A nanobody against an enterococcal PTS EIIB domain

One lysine stands out on the target, a PTS EIIB type-3 domain-containing protein from Enterococcus. In the starting model, three phenylalanines of the binder, a 119-residue nanobody, gather around it, while an arginine hydrogen-bonds to its backbone. Every structure and binding effect described here is computed rather than measured.

The target sequence is: MKKVLWIYSLNVADGGGPIGYAVNTVGILTKERQAKLQGELGPAISLQFISYDITSKAVPAADLIIFNDRDAIYLSEAVKKNGLAISYRDLLIGNEEKIIQMIKAFFELPKN

The starting nanobody is: QVQLVESGGGLVQAGGSLRLSCTASGRTSSIFRMAWFRQAPGKEREFLATVYVGFDSTYYMDSVKGRFTISRDKGKNTVYLQMDSLKPEDTAVYYCTAGRVGRPGFDYWGQGTQVTVSS

In silico complex, binder last:
């Protein structure tokens, strides 16, 4: 099973609230949308949505890290160059199919 | 194996434009993304921009966003870097790179092409 972590929000070390976004992706990536994305990826992929502590400098352990392009100014170069950048515009217009196909292509999984 | 061949580097005056090309050959079906890096003398390599093969999605670092454009010729396994409004601090060796499916990072690197921006 492949582990995918999607950085969908940012925080600071003291457990403060989300930072560094002009648009709340938590409100866009609702629990229903998260479940749909997980279901479309199937059992071969574990998709988790995480909040990233920008003070930690650590890169979370996963087979693929996904980040939104508008959060990028707060992320390390290691996360950005190794991760999969997802267009914030695609999230706004509900283009989950493109995101799913990019993840499947990365792992060379069959398409429906 | 994948081989990457860059072209288009050279000398240009500040404010000018330059277009770099990179052609991939070999087992290119394994490529998930192509990207450009640069390395100025005495500095670490800097990631600039990437394009995700097959999806027309791109991503740019802030240092070059709005001035540089990465694009791909879908039929030729060729990636371009259009560089506009060039500054002396853009002087560097520019590298074409490719990352393969299933792995983070960039597995294949070109030889590099020198870009020199004069004031």
């Amino acid at each position: 099973m492949k582990k995918v972590l999607w950085i969908y929000s940012l925080n600071v070390a003291d457990g403060g609230g989300p930072i560094g976004y002009a648009v709340n992706t938590v409100g866009i990536l609702t629990k229903e949308r998260q479940a749909k994305l997980q279901g479309e990826l199937g059992p071969a992929i574990s998709l988790q949505f995480i909040s990233y502590d920008i003070t930690s400098k650590a890169v979370p352990a996963a087979d693929l890290i996904i980040f939104n392009d508008r959060d990028a100014i707060y992320l390390s170069e290691a996360v950005k160059k190794n991760g999969l950048a997802i267009s914030y515009r695609d999230l706004l217009i509900g283009n989950e199919e493109k995101i799913i196909q990019m993840i499947k292509a990365f792992f060379e999984l069959p398409k429906n | 194996q994948v081989q990457l061949v860059e072209s288009g580097g050279g000398l240009v005056q500040a404010g000018g434009s330059l277009r770099l090309s990179c052609t991939a050959s070999g087992r290119t079906s394994s490529i998930f993304r192509m990207a450009w890096f640069r390395q100025a003398p005495g500095k670490e390599r800097e990631f600039l921009a990437t394009v995700y093969v097959g999806f027309d999605s791109t991503y740019y670092m802030d240092s070059v966003k709005g001035r540089f454009t990465i694009s791909r010729d879908k039929g030729k396994n060729t990636v371009y870097l259009q560089m506009d409004s060039l500054k002396p601090e853009d002087t560097a060796v520019y590298y074409c790179t490719a990352g393969r499916v299933g792995r983070p990072g960039f597995d294949y690197w070109g030889q590099g092409t020198q870009v020199t921006v004069s004031s």

Numbering runs sequentially along each chain and follows no antibody scheme. Each design carries one mutation and is compared with the parent sequence, meaning the best design up to that point.

We begin in CDR2. Against the target, the tyrosine 59 to glutamate form is predicted to perform far worse than the parent sequence. The binder's Tyr59 rests against target residues Phe67, Ala72, Lys80 and Ala85, whereas the glutamate design cannot be placed reliably. A carboxylate is probably a poor substitute for a ring on this largely nonpolar patch. Tyrosine stays.

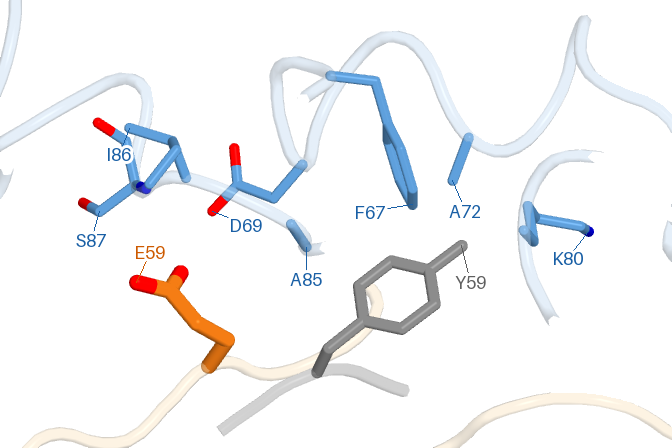
Tyrosine 59 (gray) to glutamate (orange), with target residues including Phe67, Ala72, Lys80 and Ala85 in blue. Dashes in these pictures mark polar contacts in a single prediction; the text follows the consensus of the predictions, so the two can differ.

According to the prediction, phenylalanine 55 to valine, also in CDR2, makes the binder far worse at holding the target. Phe55 lies on a target helix, across Gln101, Met102 and Ala105. With valine no dependable complex emerges, perhaps because a short, branched side chain cannot span that surface. The mutation is dropped.

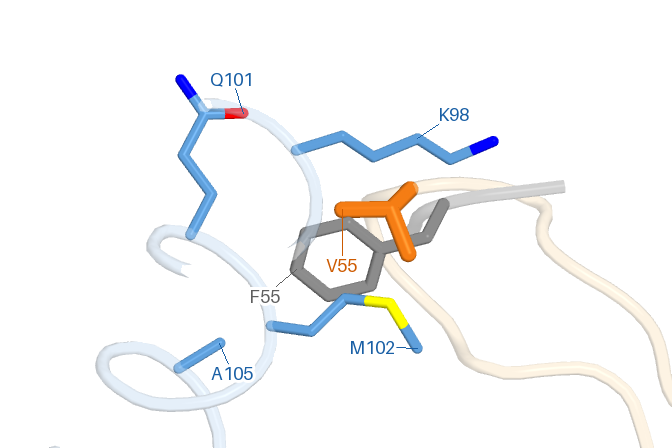
Phenylalanine 55 to valine, beside target Lys98, Gln101, Met102 and Ala105.

Glycine 105 to histidine, in CDR3, is predicted to enhance affinity compared with the parent sequence. Both residues only graze the target's Asn82, so their own contacts do not explain the gain. The effect may be indirect, since the binder's Arg33 now also leans on Asn82. His105 joins the parent sequence.

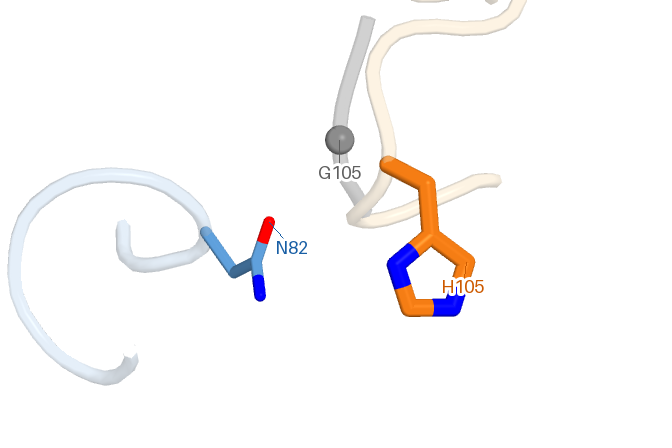
Glycine 105 to histidine, beside target Asn82.

What tyrosine 52 to leucine does to modelled binding is reduce it sharply. In CDR2, Tyr52 does two jobs: it sits against the target's Leu84, Ala85 and Met102, and it hydrogen-bonds to the backbone of Ala85, part of a strand. Leucine is hydrophobic but has neither ring nor hydroxyl, and the design finds no convincing fit. We cannot tell which loss matters more, and tyrosine is retained.

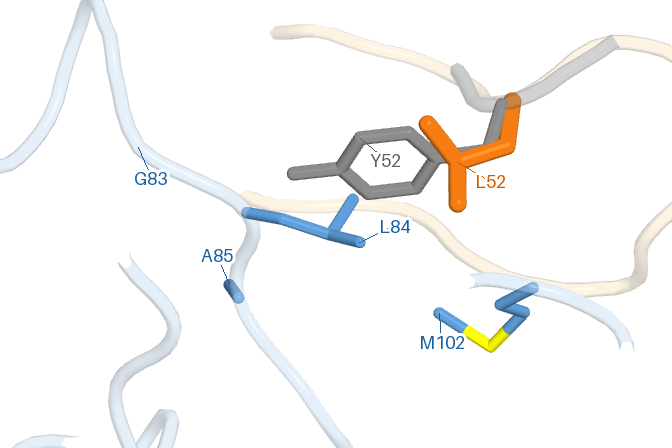
Tyrosine 52 to leucine, with target Gly83, Leu84, Ala85 and Met102.

Against the target, the phenylalanine 55 to leucine form is expected to perform far worse than the parent sequence. The ring covers target Gln101, Met102 and Ala105, but the leucine design has no trustworthy binding geometry. Hydrophobicity alone therefore seems insufficient on this helix, where reach and shape probably count too. Phe55 remains.

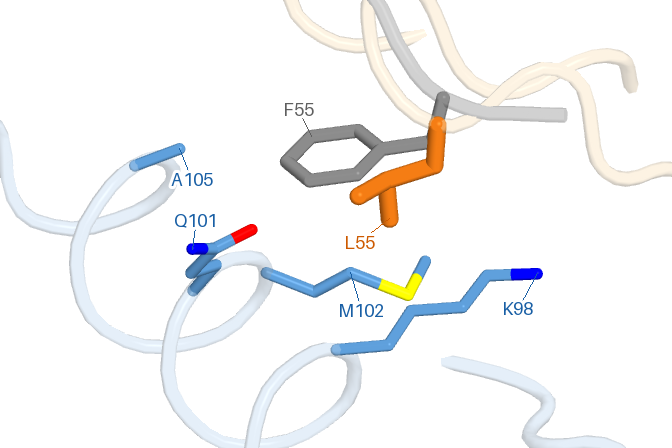
Phenylalanine 55 to leucine, overlaid on the parent's pose, with target Gln101, Met102 and Ala105.

According to the prediction, serine 30 to arginine, in CDR1, makes the binder better at holding the target. Serine has no lasting contact there, while arginine forms a salt bridge with Glu108 in a target loop. The long, positive side chain likely helps by reaching a charge that serine cannot. Arg30 is carried forward with His105.

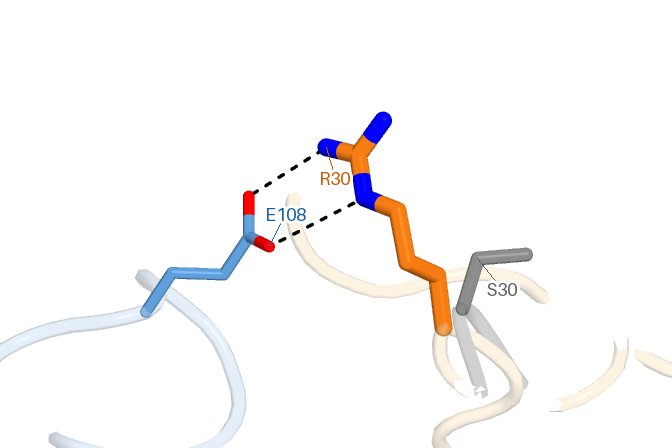
Serine 30 to arginine, beside target Glu108.

Valine 101 to isoleucine, in CDR3, is predicted to reduce affinity relative to the parent sequence. Either side chain rests on the target's Glu108, so the contacts offer no clear explanation. The extra carbon may add bulk where there is little room for it. Valine is kept.

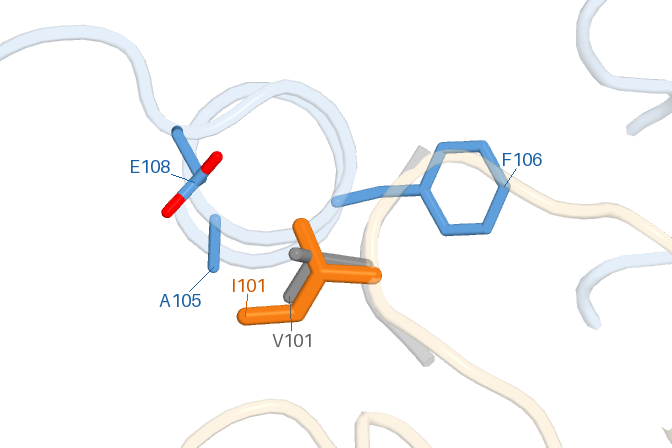
Valine 101 to isoleucine, with target Ala105, Phe106 and Glu108.

What tyrosine 59 to phenylalanine does to computed binding is improve it. The ring keeps its place against target Phe67, Ala72, Lys80 and Ala85, and gives up a contact that tyrosine makes with Asp69 in the current parent sequence. Only the hydroxyl has gone. Taking a polar group out of water has a cost, and this one plausibly earns too little in return. Phe59 enters the parent sequence.

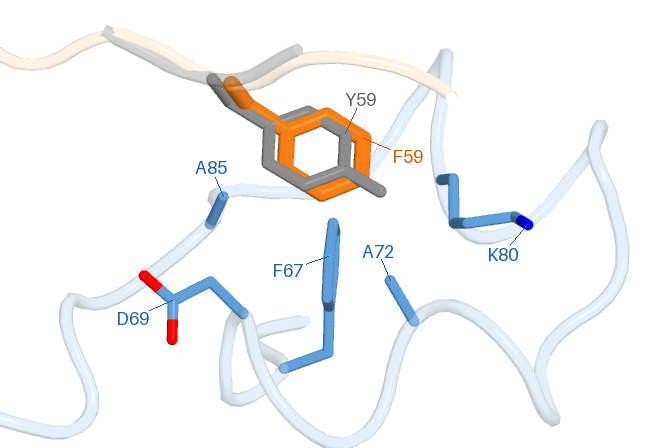
Tyrosine 59 to phenylalanine, among target Phe67, Asp69, Ala72, Lys80 and Ala85.

Against the target, the proline 104 to leucine form is predicted to perform on a par with the parent sequence. This CDR3 proline only skims target Asp63, Lys81, Asn82 and Phe106, whereas leucine settles against Asp63, Leu64 and Asn82. Meanwhile, the binder's Arg33 loses its hold on target Asn82, and its Ser57 loses a hydrogen bond to target Lys98. Gains and losses may cancel, and proline stays.

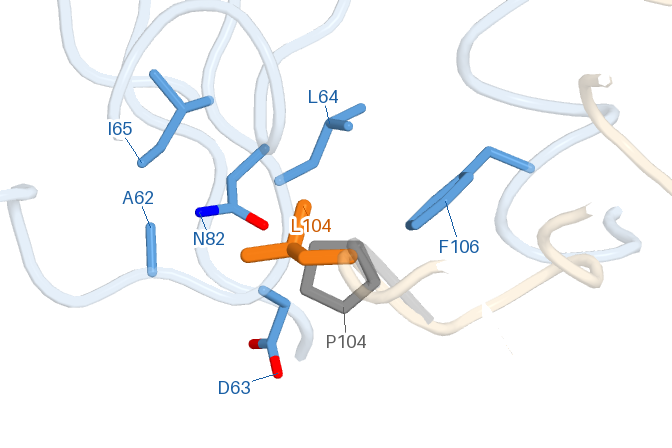
Proline 104 to leucine, with target Asp63, Leu64, Asn82 and Phe106.

According to the prediction, proline 104 to histidine makes the binder no better or worse at holding the target. Histidine exchanges proline's glancing contacts for a firmer one with the target's Asn82. Closer packing from this position apparently buys little, and the parent sequence is unchanged.

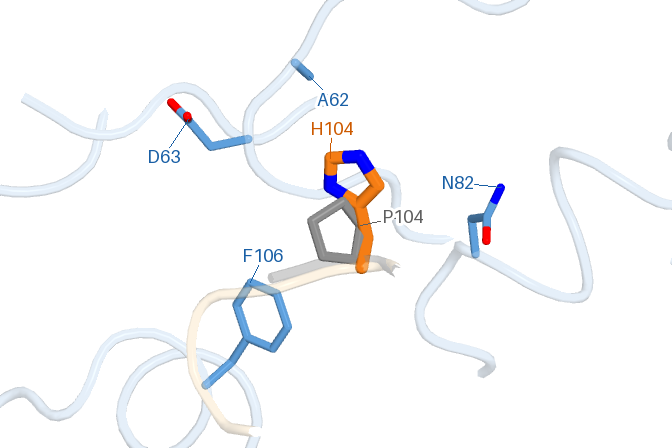
Proline 104 to histidine, with target Ala62, Asp63, Asn82 and Phe106.

Phenylalanine 55 to serine is predicted to reduce affinity greatly. Small and polar, serine has almost no nonpolar surface to lay over target Gln101, Met102 and Ala105, which may be why no reliable complex is found. The mutation is discarded.

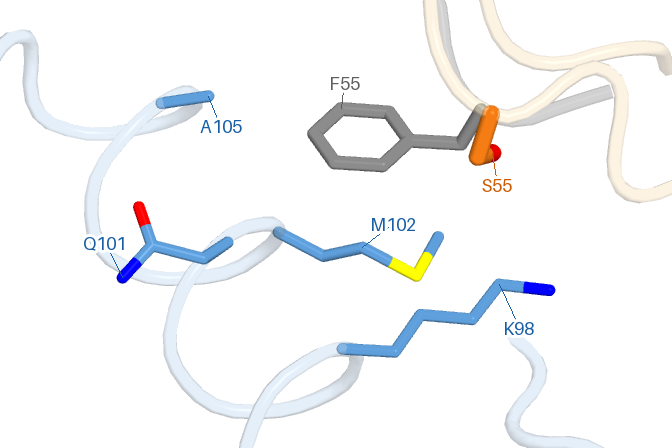
Phenylalanine 55 to serine, overlaid on the parent's pose, with target Gln101, Met102 and Ala105.

What arginine 33 to lysine, in CDR1, does to predicted binding is essentially nothing. Arginine's broad guanidinium group hydrogen-bonds to the target backbone at Lys81, Asn82 and Gly83. Lysine keeps only the bond to Lys81, though the binder's Phe106 now lies against that residue too. The added packing may compensate, or a positive group near this backbone may suffice. Arg33 is retained.

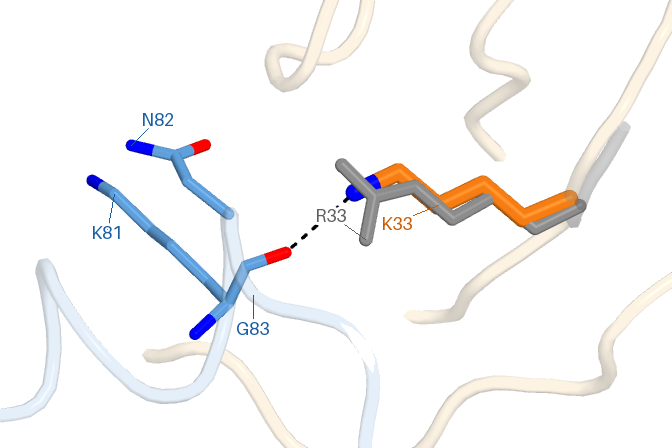
Arginine 33 to lysine, beside target Lys81, Asn82 and Gly83.

Against the target, the phenylalanine 55 to methionine form is computed to perform worse than the parent sequence. Methionine still reaches target Gln101 and Met102 but misses Ala105. Hydrogen bonds also disappear, from binder Tyr52 to the backbone of target Gly83 and from binder Ser57 to target Lys98. A long, flexible chain seems to replace the ring only partly, and Phe55 stays.

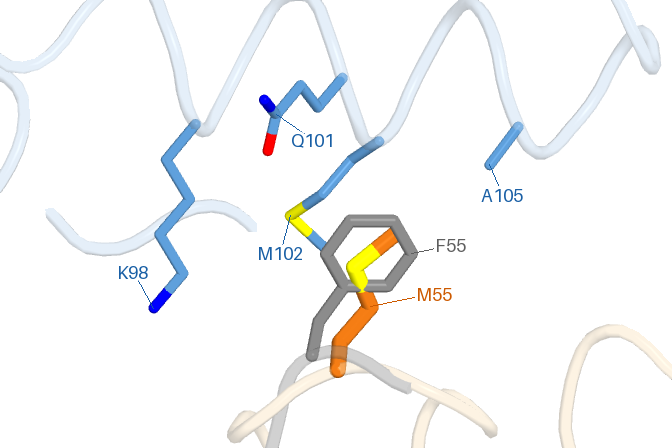
Phenylalanine 55 to methionine, with target Lys98, Gln101, Met102 and Ala105.

According to the prediction, valine 101 to tryptophan makes the binder far worse at holding the target. Tryptophan, like valine, lies against the target's Glu108, so the contacts do not account for the loss. Taken with isoleucine, the result suggests a penalty that grows with size. Valine remains.

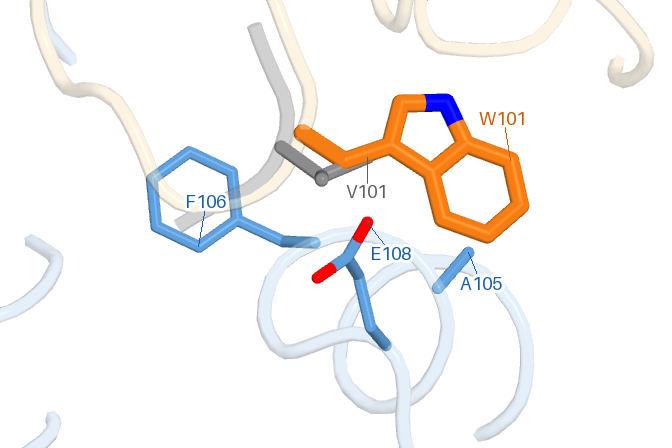
Valine 101 to tryptophan, with target Ala105, Phe106 and Glu108.

Phenylalanine 59 to serine, compared with the parent sequence, is predicted to reduce affinity steeply. Serine touches target Asp69 and hydrogen-bonds to the Ala85 backbone, but the ring's packing against Phe67, Ala72, Lys80 and Ala85 is gone. Elsewhere, binder Arg33 lets go of target Lys81 and Asn82, binder Lys65 approaches the like charge of target Arg70, and binder Pro104 meets target Phe106. The new contacts seem a poor exchange for the ring, so Phe59 is kept.

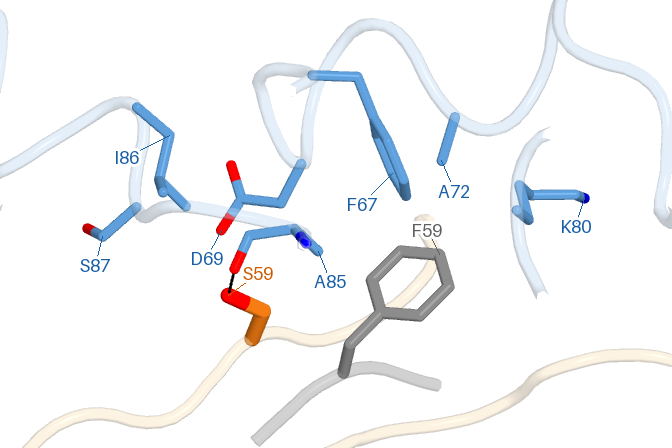
Phenylalanine 59 to serine, among target Phe67, Asp69, Ala72, Lys80 and Ala85.

What valine 101 to threonine does to modelled binding is next to nothing. Threonine has nearly valine's shape, keeps the contact with target Glu108 and adds a hydrogen bond to it. Size appears to matter more than polarity here, perhaps because the new bond merely replaces one with water. The parent sequence stands.

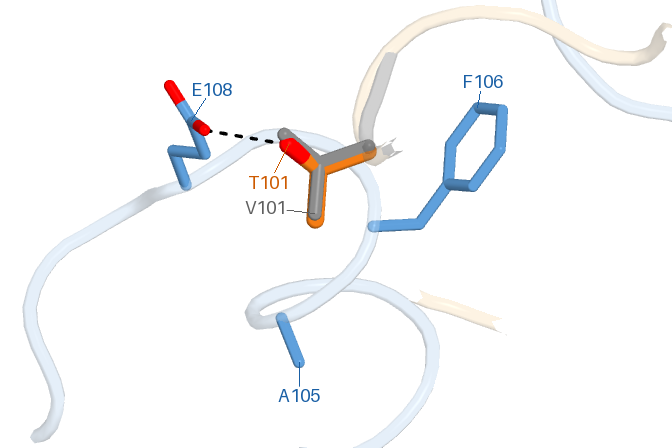
Valine 101 to threonine, with target Ala105, Phe106 and Glu108.

The best design overall combines serine 30 to arginine, tyrosine 59 to phenylalanine and glycine 105 to histidine. It is predicted to bind far better than the starting nanobody, and its interface is modelled with confidence.

Its sequence is: QVQLVESGGGLVQAGGSLRLSCTASGRTSRIFRMAWFRQAPGKEREFLATVYVGFDSTFYMDSVKGRFTISRDKGKNTVYLQMDSLKPEDTAVYYCTAGRVGRPHFDYWGQGTQVTVSS

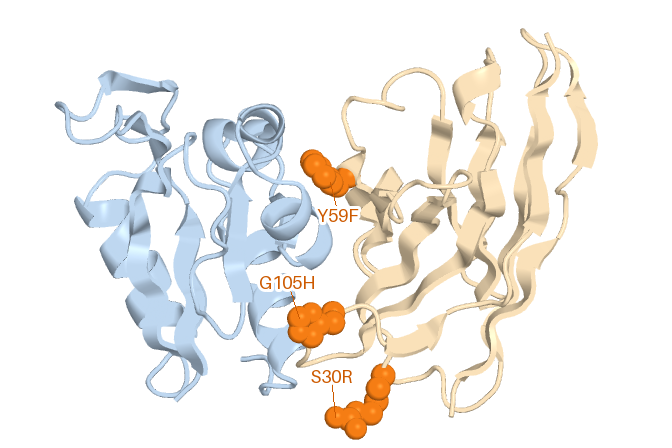
The final complex, with the target pale blue, the binder pale orange, and its Arg30, Phe59 and His105 side chains as orange spheres.

Against this target, the predictions favor above all an aromatic CDR2. They prefer Tyr52 along the target strand at Leu84 and Ala85, Phe55 across the helix around Met102, and phenylalanine rather than tyrosine at 59, on the patch around target Phe67. Around this core they favor Arg30 to pair with target Glu108, histidine at binder position 105, and a compact valine or threonine at 101. Either arginine or lysine serves at binder position 33, and 104 tolerates leucine or histidine. The binder's Phe32, Phe37 and Phe47 also line the interface, though their importance is untested. What the predictions disfavor is replacing any of the three CDR2 rings with a nonaromatic side chain, or enlarging the binder's residue 101.